Substitutions in an antibody Fv against a MADS-box protein

The target is a MADS-box domain-containing protein from Mesangiospermae.

Target sequence: MGRGKIAIRRIDDTTSRQVTFSKRRNGLLKKAKELAILCDAEVGVVVFSSTGRLYEFASTRYAYLEL

Starting Fv, with heavy (HC) and light (LC) chains each numbered sequentially: VH: EVQLQQSGAELVKPGSSVKISCKTSGDDLRYVQINWVKQSHGKSLEWIGNIQLHYEYIRYNQKFKGKATLTVDKSSSTAYIQLNSLTSEDSAVYYCARTLLSPGGDSHGEMDYWGQGTTLTVSS VL: DIVMTQSPASLSASVGDTVTITCRASEFVDDELTWYQQKQGGSPQLLVYAASSLGDAVPSRFSGSGSGTQFSLKINRLQPEDFGTYYCQHTYTENPAFGGGTKLEIK

Computed backbone of the complex, before any changes:
């Protein structure tokens, strides 16, 4: 238990930020896939990293075309 | 095949604005970023920023925020840079250059095709 | 911001020579290092990306190496068309930066 609440804020260390981005991005894409499968939802997700790299997921060809 | 065609040279007065175009062809815009690069005479290259042509996600070098504005006209596959409040320090050759994105983040930001350059001269 | 330092700033060489150009980053950039070639009067052109991968149609006499903060571009059996200016660039952060360039001149 911390002494106070930790606000979400920018990670200043470049390497730590990139590692966190990769982990959080992978989790987000995994949750998008689960939502699409478990709930029969059409889900599309696009993520651009701070360096401009593209990561995407679409549950169907239709969802992909709408991205 | 892939071509980046820039608008022609500009001669302008201090304090004015200019808009330089970069027309691209042959690519799916979802996977195209257009970078802008400044080259002053006798100086190194400076990355200004880029714009993703379909999603319109824009990145700026902090040095150029307020100086440069990046836009795209998706119907004509044309990227633009607008340079404001021009001074003699803005005189340079401006290049557009393509980064081809790969789903899954495999690109390394390399600029594989470059426009011919647009010479901007700000006369005082 | 990460500063890229190229050396030498210029060098003279003869056709057939082997030359090496270096690029140092002020901070770690992993392998996110690109080399460009600019011939006089032309636009920059991609030569090497990801520190060591050759761009399309780039002759195999070019090779890139290095990781972290120190990088090199080697040109074997220098040809007349290889003279010009070479730039490195990192793309590791939000503010990618170019080196100052190395001018390669005929001796």
């Amino acid at each position: 238990m911390g002494r106070g609440k930790i606000a979400i804020r920018r990670i200043d260390d470049t390497t730590s930020r990139q590692v966190t981005f990769s982990k959080r991005r992978n989790g987000l894409l995994k949750k998008a896939k689960e939502l699409a499968i478990l709930c029969d939802a059409e889900v599309g997700v696009v993520v651009f990293s701070s360096t401009g790299r593209l990561y995407e997921f679409a549950s169907t060809r239709y969802a992909y075309l709408e991205l | 095949e892939v071509q980046l065609q820039q608008s022609g040279a500009e001669l302008v007065k201090p304090g004015s604005s200019v808009k330089i175009s970069c027309k691209t062809s042959g690519d799916d815009l979802r996977y195209v970023q257009i970078n802008w690069v400044k080259q002053s005479h006798g100086k190194s290259l400076e990355w200004i920023g880029n714009i993703q042509l379909h999603y319109e996600y824009i990145r700026y070098n902090q040095k150029f925020k307020g100086k440069a504005t990046l836009t795209v006209d998706k119907s004509s596959s044309t990227a633009y840079i607008q340079l404001n409040s021009l001074t003699s320090e803005d005189s340079a050759v401006y290049y557009c250059a393509r980064t081809l994105l790969s789903p899954g983040g495999d690109s390394h930001g390399e600029m594989d095709y470059w426009g011919q350059g647009t010479t901007l001269t700000v006369s005082s | 911001d990460i500063v890229m330092t190229q050396s030498p700033a210029s060098l003279s060489a003869s056709v057939g020579d082997t030359v090496t150009i270096t690029c140092r980053a002020s901070e770690f950039v992993d392998d996110e290092l690109t080399w460009y070639q600019q011939k006089q009067g032309g636009s920059p052109q991609l030569l090497v990306y990801a520190a060591s991968s050759l761009g399309d149609a780039v002759p195999s006499r070019f090779s890139g190496s290095g990781s972290g903060t120190q990088f090199s571009l080697k040109i074997n059996r220098l040809q007349p068309e290889d003279f010009g200016t070479y730039y490195c660039q990192h793309t590791y952060t939000e503010n990618p930066a170019f080196g100052g360039g190395t001018k390669l001149e005929i001796k």

All structures and effects on binding described here are computed, not measured.

What does HC Gln52Phe + Ser102Lys, in CDR-H2 and CDR-H3, do to the starting design?

Result: The mutant is predicted to bind better and becomes the running best. HC Gln52 rests against target Phe48, and phenylalanine keeps that contact while adding target Gly52. An aromatic ring plausibly suits this nonpolar strand surface. HC position 102 only grazes target Leu54 either way, though neither substitution is tested alone.

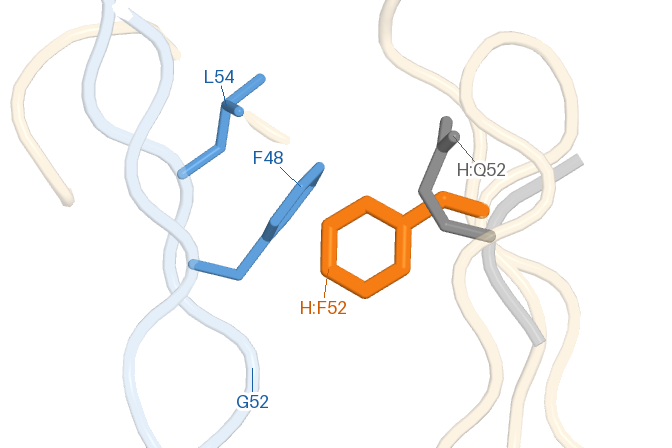
HC Gln52Phe beside target Phe48, Gly52 and Leu54, with the old side chain gray, the new one orange and target residues blue. Throughout, dashed lines are the polar contacts of just the one model drawn; the description keeps to bonds found in a majority of the models.

How does HC Tyr57Trp + Leu101Glu fare?

Result: It scores far below the running best. HC Tyr57 lies against target Phe48 and HC Leu101 against target Leu54, but the mutant cannot be placed reliably. A bulkier ring, or a charge beside leucine, could be responsible.

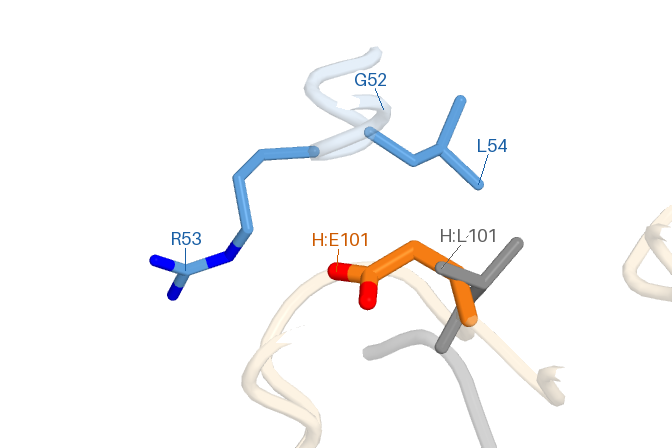
HC Leu101Glu with target Gly52, Arg53 and Leu54.

What happens with two leucines, HC Tyr31Leu + Phe52Leu?

Result: Predicted affinity is much lower. HC Tyr31, in CDR-H1, contacts target Leu54 and hydrogen-bonds to target Glu56 and Tyr64. Leucine has no hydroxyl for those bonds and only brushes target Leu54. HC Leu52 keeps target Phe48 but loses target Gly52, and HC Tyr55 loses its hydrogen bond to target Glu56. Hydrophobicity alone seems insufficient here.

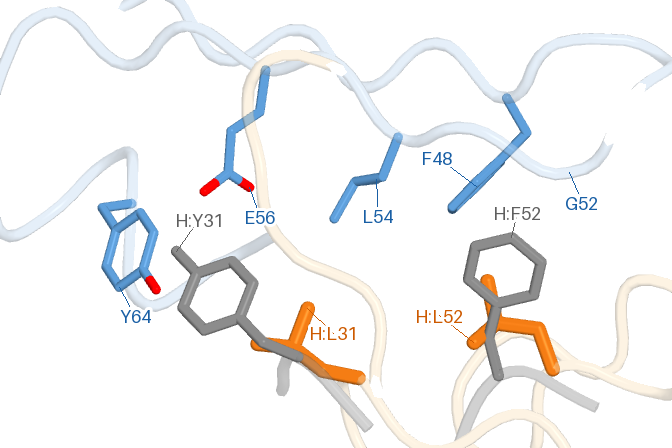
HC Tyr31Leu + Phe52Leu with target Phe48, Gly52, Leu54, Glu56 and Tyr64.

And HC Gly104Val + LC Thr93Ser, one substitution in each chain's third CDR?

Result: The modelled interface deteriorates. HC Gly104 makes a backbone-to-backbone hydrogen bond with target Leu54. Valine contacts target Tyr55 instead, and neighbouring HC Gly105 loses its backbone bond to target Arg53. A side chain may hinder the loop's close approach to this strand. LC position 93 stays marginal.

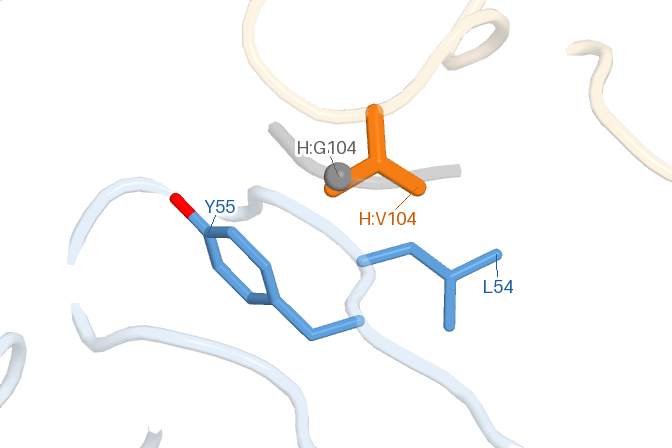
HC Gly104Val with target Leu54 and Tyr55.

What should we expect from LC Thr91Asp + Tyr92Ala, both in CDR-L3?

Result: The mutant underperforms in silico. LC Asp91 gains a salt bridge to target Arg53, where threonine scarcely reached target Thr51. However, alanine gives up LC Tyr92's packing against target Thr14 and Gln18 and its hydrogen bonds to target Thr15 and Gln18. The new charge pair apparently cannot repay the loss on this helix.

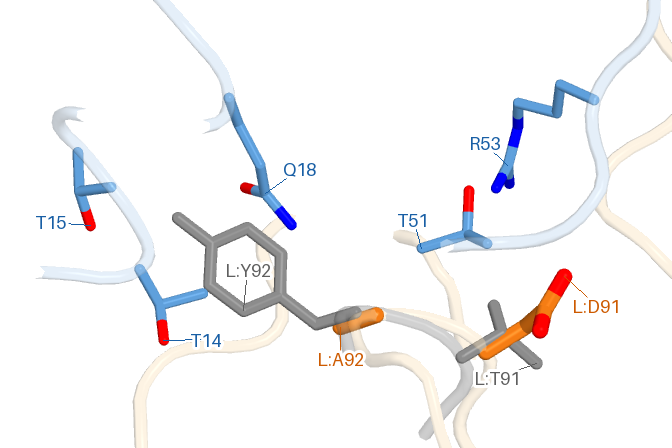
LC Thr91Asp + Tyr92Ala with target Thr14, Thr15, Gln18, Thr51 and Arg53.

Where does HC Arg59Ser + LC Thr93Asn leave us?

Result: Binding is predicted to be far worse, with no dependable pose. HC Arg59, in CDR-H2, hydrogen-bonds to the backbone of target Ser50 and lies along target Thr51 and Gly52. Serine is probably too short to do both. LC Thr93 has little contact to lose, but asparagine may contribute.

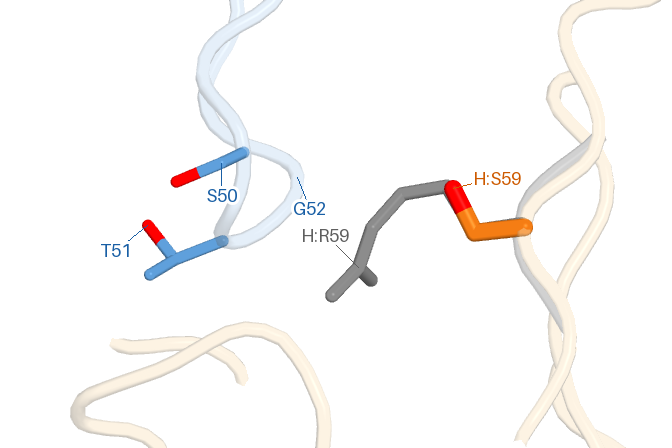
HC Arg59Ser, laid onto the earlier design's pose, with target Ser50, Thr51 and Gly52.

What about giving two CDR-H3 glycines polar side chains, HC Gly104Asp + Gly105Asn?

Result: The mutant scores far below the running best, and its position on the target is uncertain. Both glycines bond to the backbone of target Leu54, and HC Gly105 also bonds to target Arg53. As with valine earlier, the loop may need glycine's small size and flexibility.

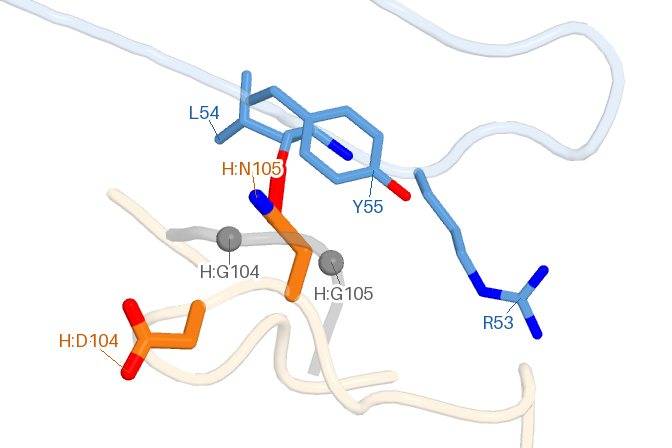
HC Gly104Asp + Gly105Asn with target Arg53, Leu54 and Tyr55.

How does HC Tyr55Val + Gly105His compare?

Result: It underperforms badly in silico and yields no trustworthy complex. HC Tyr55 covers target Val46, Phe48, Leu54 and Leu67 while hydrogen-bonding to target Glu56. Valine has neither that reach nor a hydroxyl. Histidine also replaces a strand-bonding glycine, so either substitution could explain the drop.

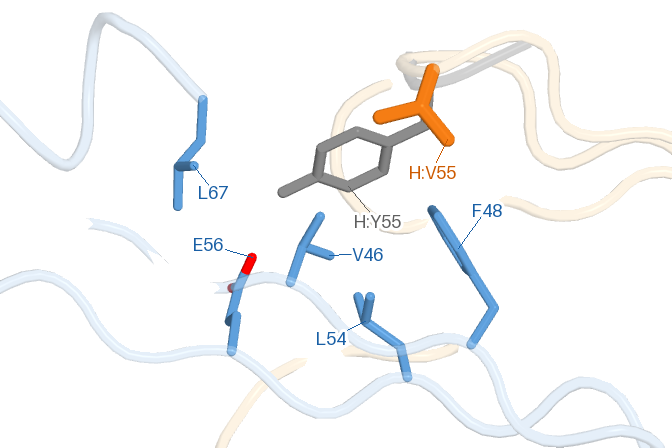
HC Tyr55Val, laid onto the earlier design's pose, with target Val46, Phe48, Leu54, Glu56 and Leu67.

What follows from HC Leu101Ile + LC Glu32Trp?

Result: Predicted affinity is lower. LC Glu32, in CDR-L1, forms a salt bridge with target Arg53, and tryptophan lies against that arginine without offering a countercharge. HC Ile101 only skims target Arg53 and Leu54, loosening leucine's contact with the latter. The lost charge pair is a plausible cause, though it is not isolated.

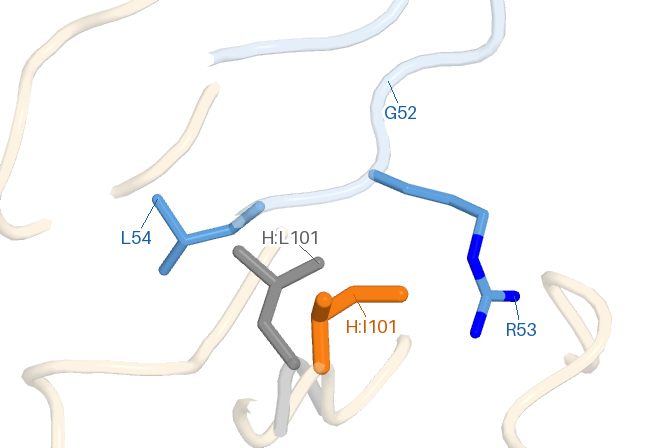
HC Leu101Ile with target Gly52, Arg53 and Leu54.

What is the effect of HC Tyr57Leu + Lys102Ile?

Result: The modelled interface deteriorates sharply, leaving no reliable pose. HC Lys102 hardly meets the target, whereas HC Tyr57 rests on target Phe48. Since mutants carrying leucine or tryptophan there both fall, tyrosine's particular shape may matter, although each carries a second substitution.

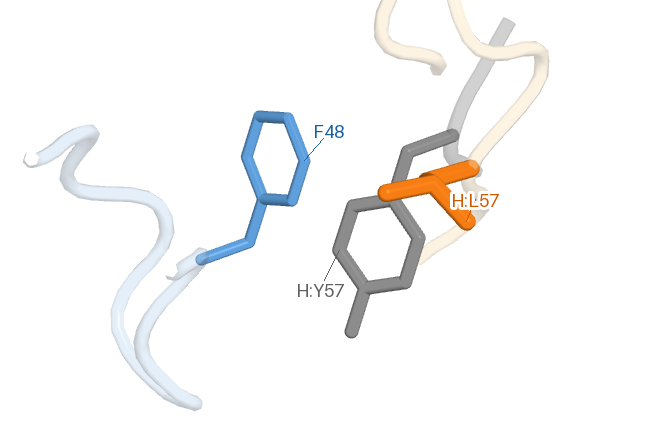
HC Tyr57Leu with target Phe48.

How does HC Leu101His + LC Pro96Tyr turn out?

Result: This mutant outperforms the running best in silico and replaces it. LC Pro96, in CDR-L3, has no lasting target contact, but tyrosine reaches the backbone of target Thr51 with a hydrogen bond. HC His101 trades leucine's packing for light contact with target Gly52, Arg53 and Leu54, while HC Phe52 gains target Leu54 and loses target Gly52. The new bond may drive the gain, and leucine at HC position 101 appears dispensable.

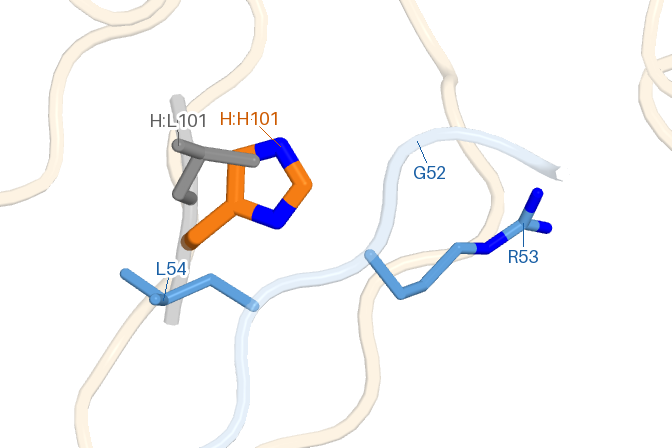
HC Leu101His with target Gly52, Arg53 and Leu54.

Building on that design, what does HC Tyr57His + LC Tyr92Glu do?

Result: It is predicted to bind worse. HC His57 still contacts target Phe48. LC Glu92 keeps the backbone hydrogen bond to target Gln18 but loses tyrosine's packing and its bond to target Thr15. Together with the alanine mutant, this suggests the helix favors a broad ring with a polar tip.

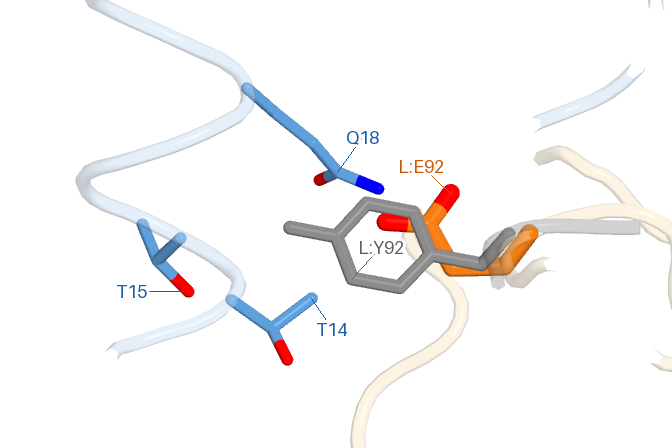
LC Tyr92Glu with target Thr14, Thr15 and Gln18.

And if one acidic residue arrives as another leaves, in LC Phe28Asp + Glu94Gln?

Result: The mutant scores below the running best. LC Glu94 pairs with target Arg17 and sits against target Ser50. Glutamine, similar in size but neutral, loses the salt bridge and scarcely meets the serine. LC Asp28 loses phenylalanine's faint contact with target Thr15. The missing charge at LC position 94 seems the likelier cause.

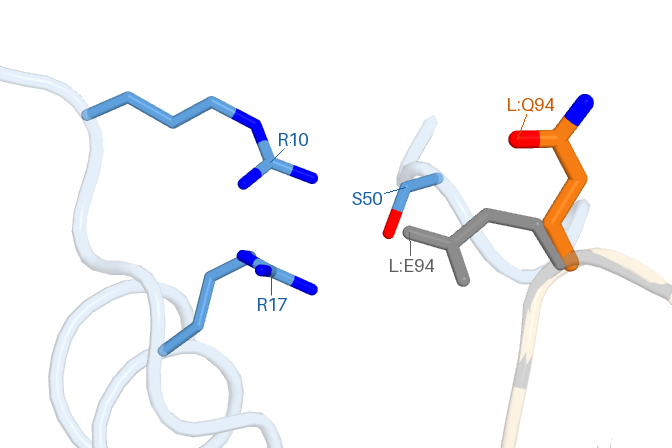
LC Glu94Gln with target Arg10, Arg17 and Ser50.

What comes of HC Gly109Ile + LC Thr93Ser?

Result: The modelled interface improves, and both substitutions join the running best. HC Gly109, in CDR-H3, is barely in reach of target Arg53, whereas isoleucine packs against it, plausibly along the arginine's nonpolar stem. LC Tyr96 also settles against target Thr51. LC Ser93 keeps threonine's faint contacts and appeared earlier in a lower-scoring mutant, so isoleucine is the more likely contributor.

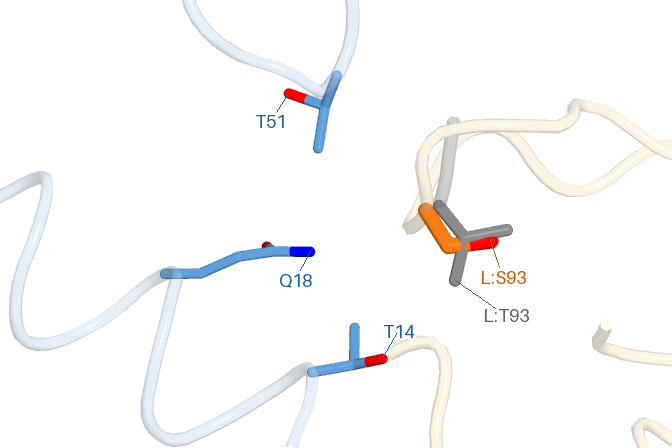
LC Thr93Ser with target Thr14, Gln18 and Thr51.

What does HC Asp106Ala + LC Ser93Ile change?

Result: Predicted affinity falls steeply. HC Asp106 forms a salt bridge with target Arg25 and a hydrogen bond with target Tyr55, and alanine makes neither. LC Ile93 gains packing against target Thr14, but LC Tyr92 loses its bond to target Thr15 and LC Glu94 its contact with target Ser50. Both the lost charge and crowding in CDR-L3 may count.

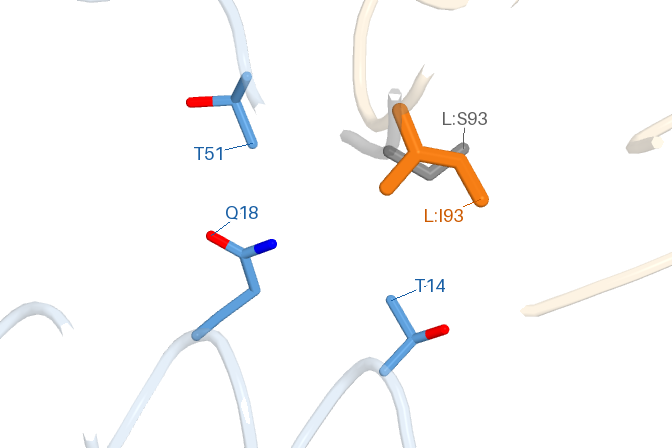
LC Ser93Ile with target Thr14, Gln18 and Thr51.

The best design overall carries HC Gln52Phe + Leu101His + Ser102Lys + Gly109Ile and LC Thr93Ser + Pro96Tyr. It is predicted to bind far better than the start, with moderate confidence in the modelled interface.

Final sequence: VH: EVQLQQSGAELVKPGSSVKISCKTSGDDLRYVQINWVKQSHGKSLEWIGNIFLHYEYIRYNQKFKGKATLTVDKSSSTAYIQLNSLTSEDSAVYYCARTLHKPGGDSHIEMDYWGQGTTLTVSS VL: DIVMTQSPASLSASVGDTVTITCRASEFVDDELTWYQQKQGGSPQLLVYAASSLGDAVPSRFSGSGSGTQFSLKINRLQPEDFGTYYCQHTYSENYAFGGGTKLEIK

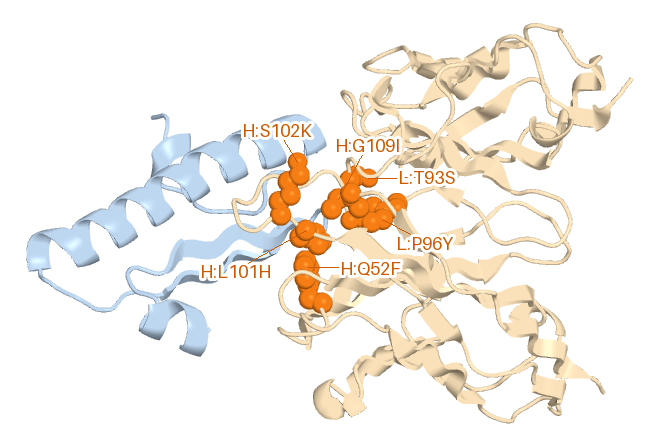
The whole final complex, with the target pale blue, the binder pale orange and side chains that differ from the start as orange spheres.

So what does this target want from a binder? Bearing in mind that substitutions come in pairs, the predictions favor aromatic rings at HC Tyr31, Phe52, Tyr55 and Tyr57 over the target's strand surface around Phe48 and Leu54, with hydroxyls reaching target Glu56. They favor acids facing its arginines: LC Glu32 for target Arg53, LC Glu94 for target Arg10 and Arg17, and HC Asp106 for target Arg25. Long HC Arg59 and LC Tyr96 bond to the backbone of the target's Ser50–Thr51 loop, LC Tyr92 holds the helix around target Gln18, and nonpolar HC Ile109 lies against target Arg53.

The same predictions argue against shrinking those rings or HC Arg59, neutralizing the acids, adding side chains at HC Gly104 and Gly105, or enlarging LC position 93. They favor adding contacts from underused positions while preserving these anchors.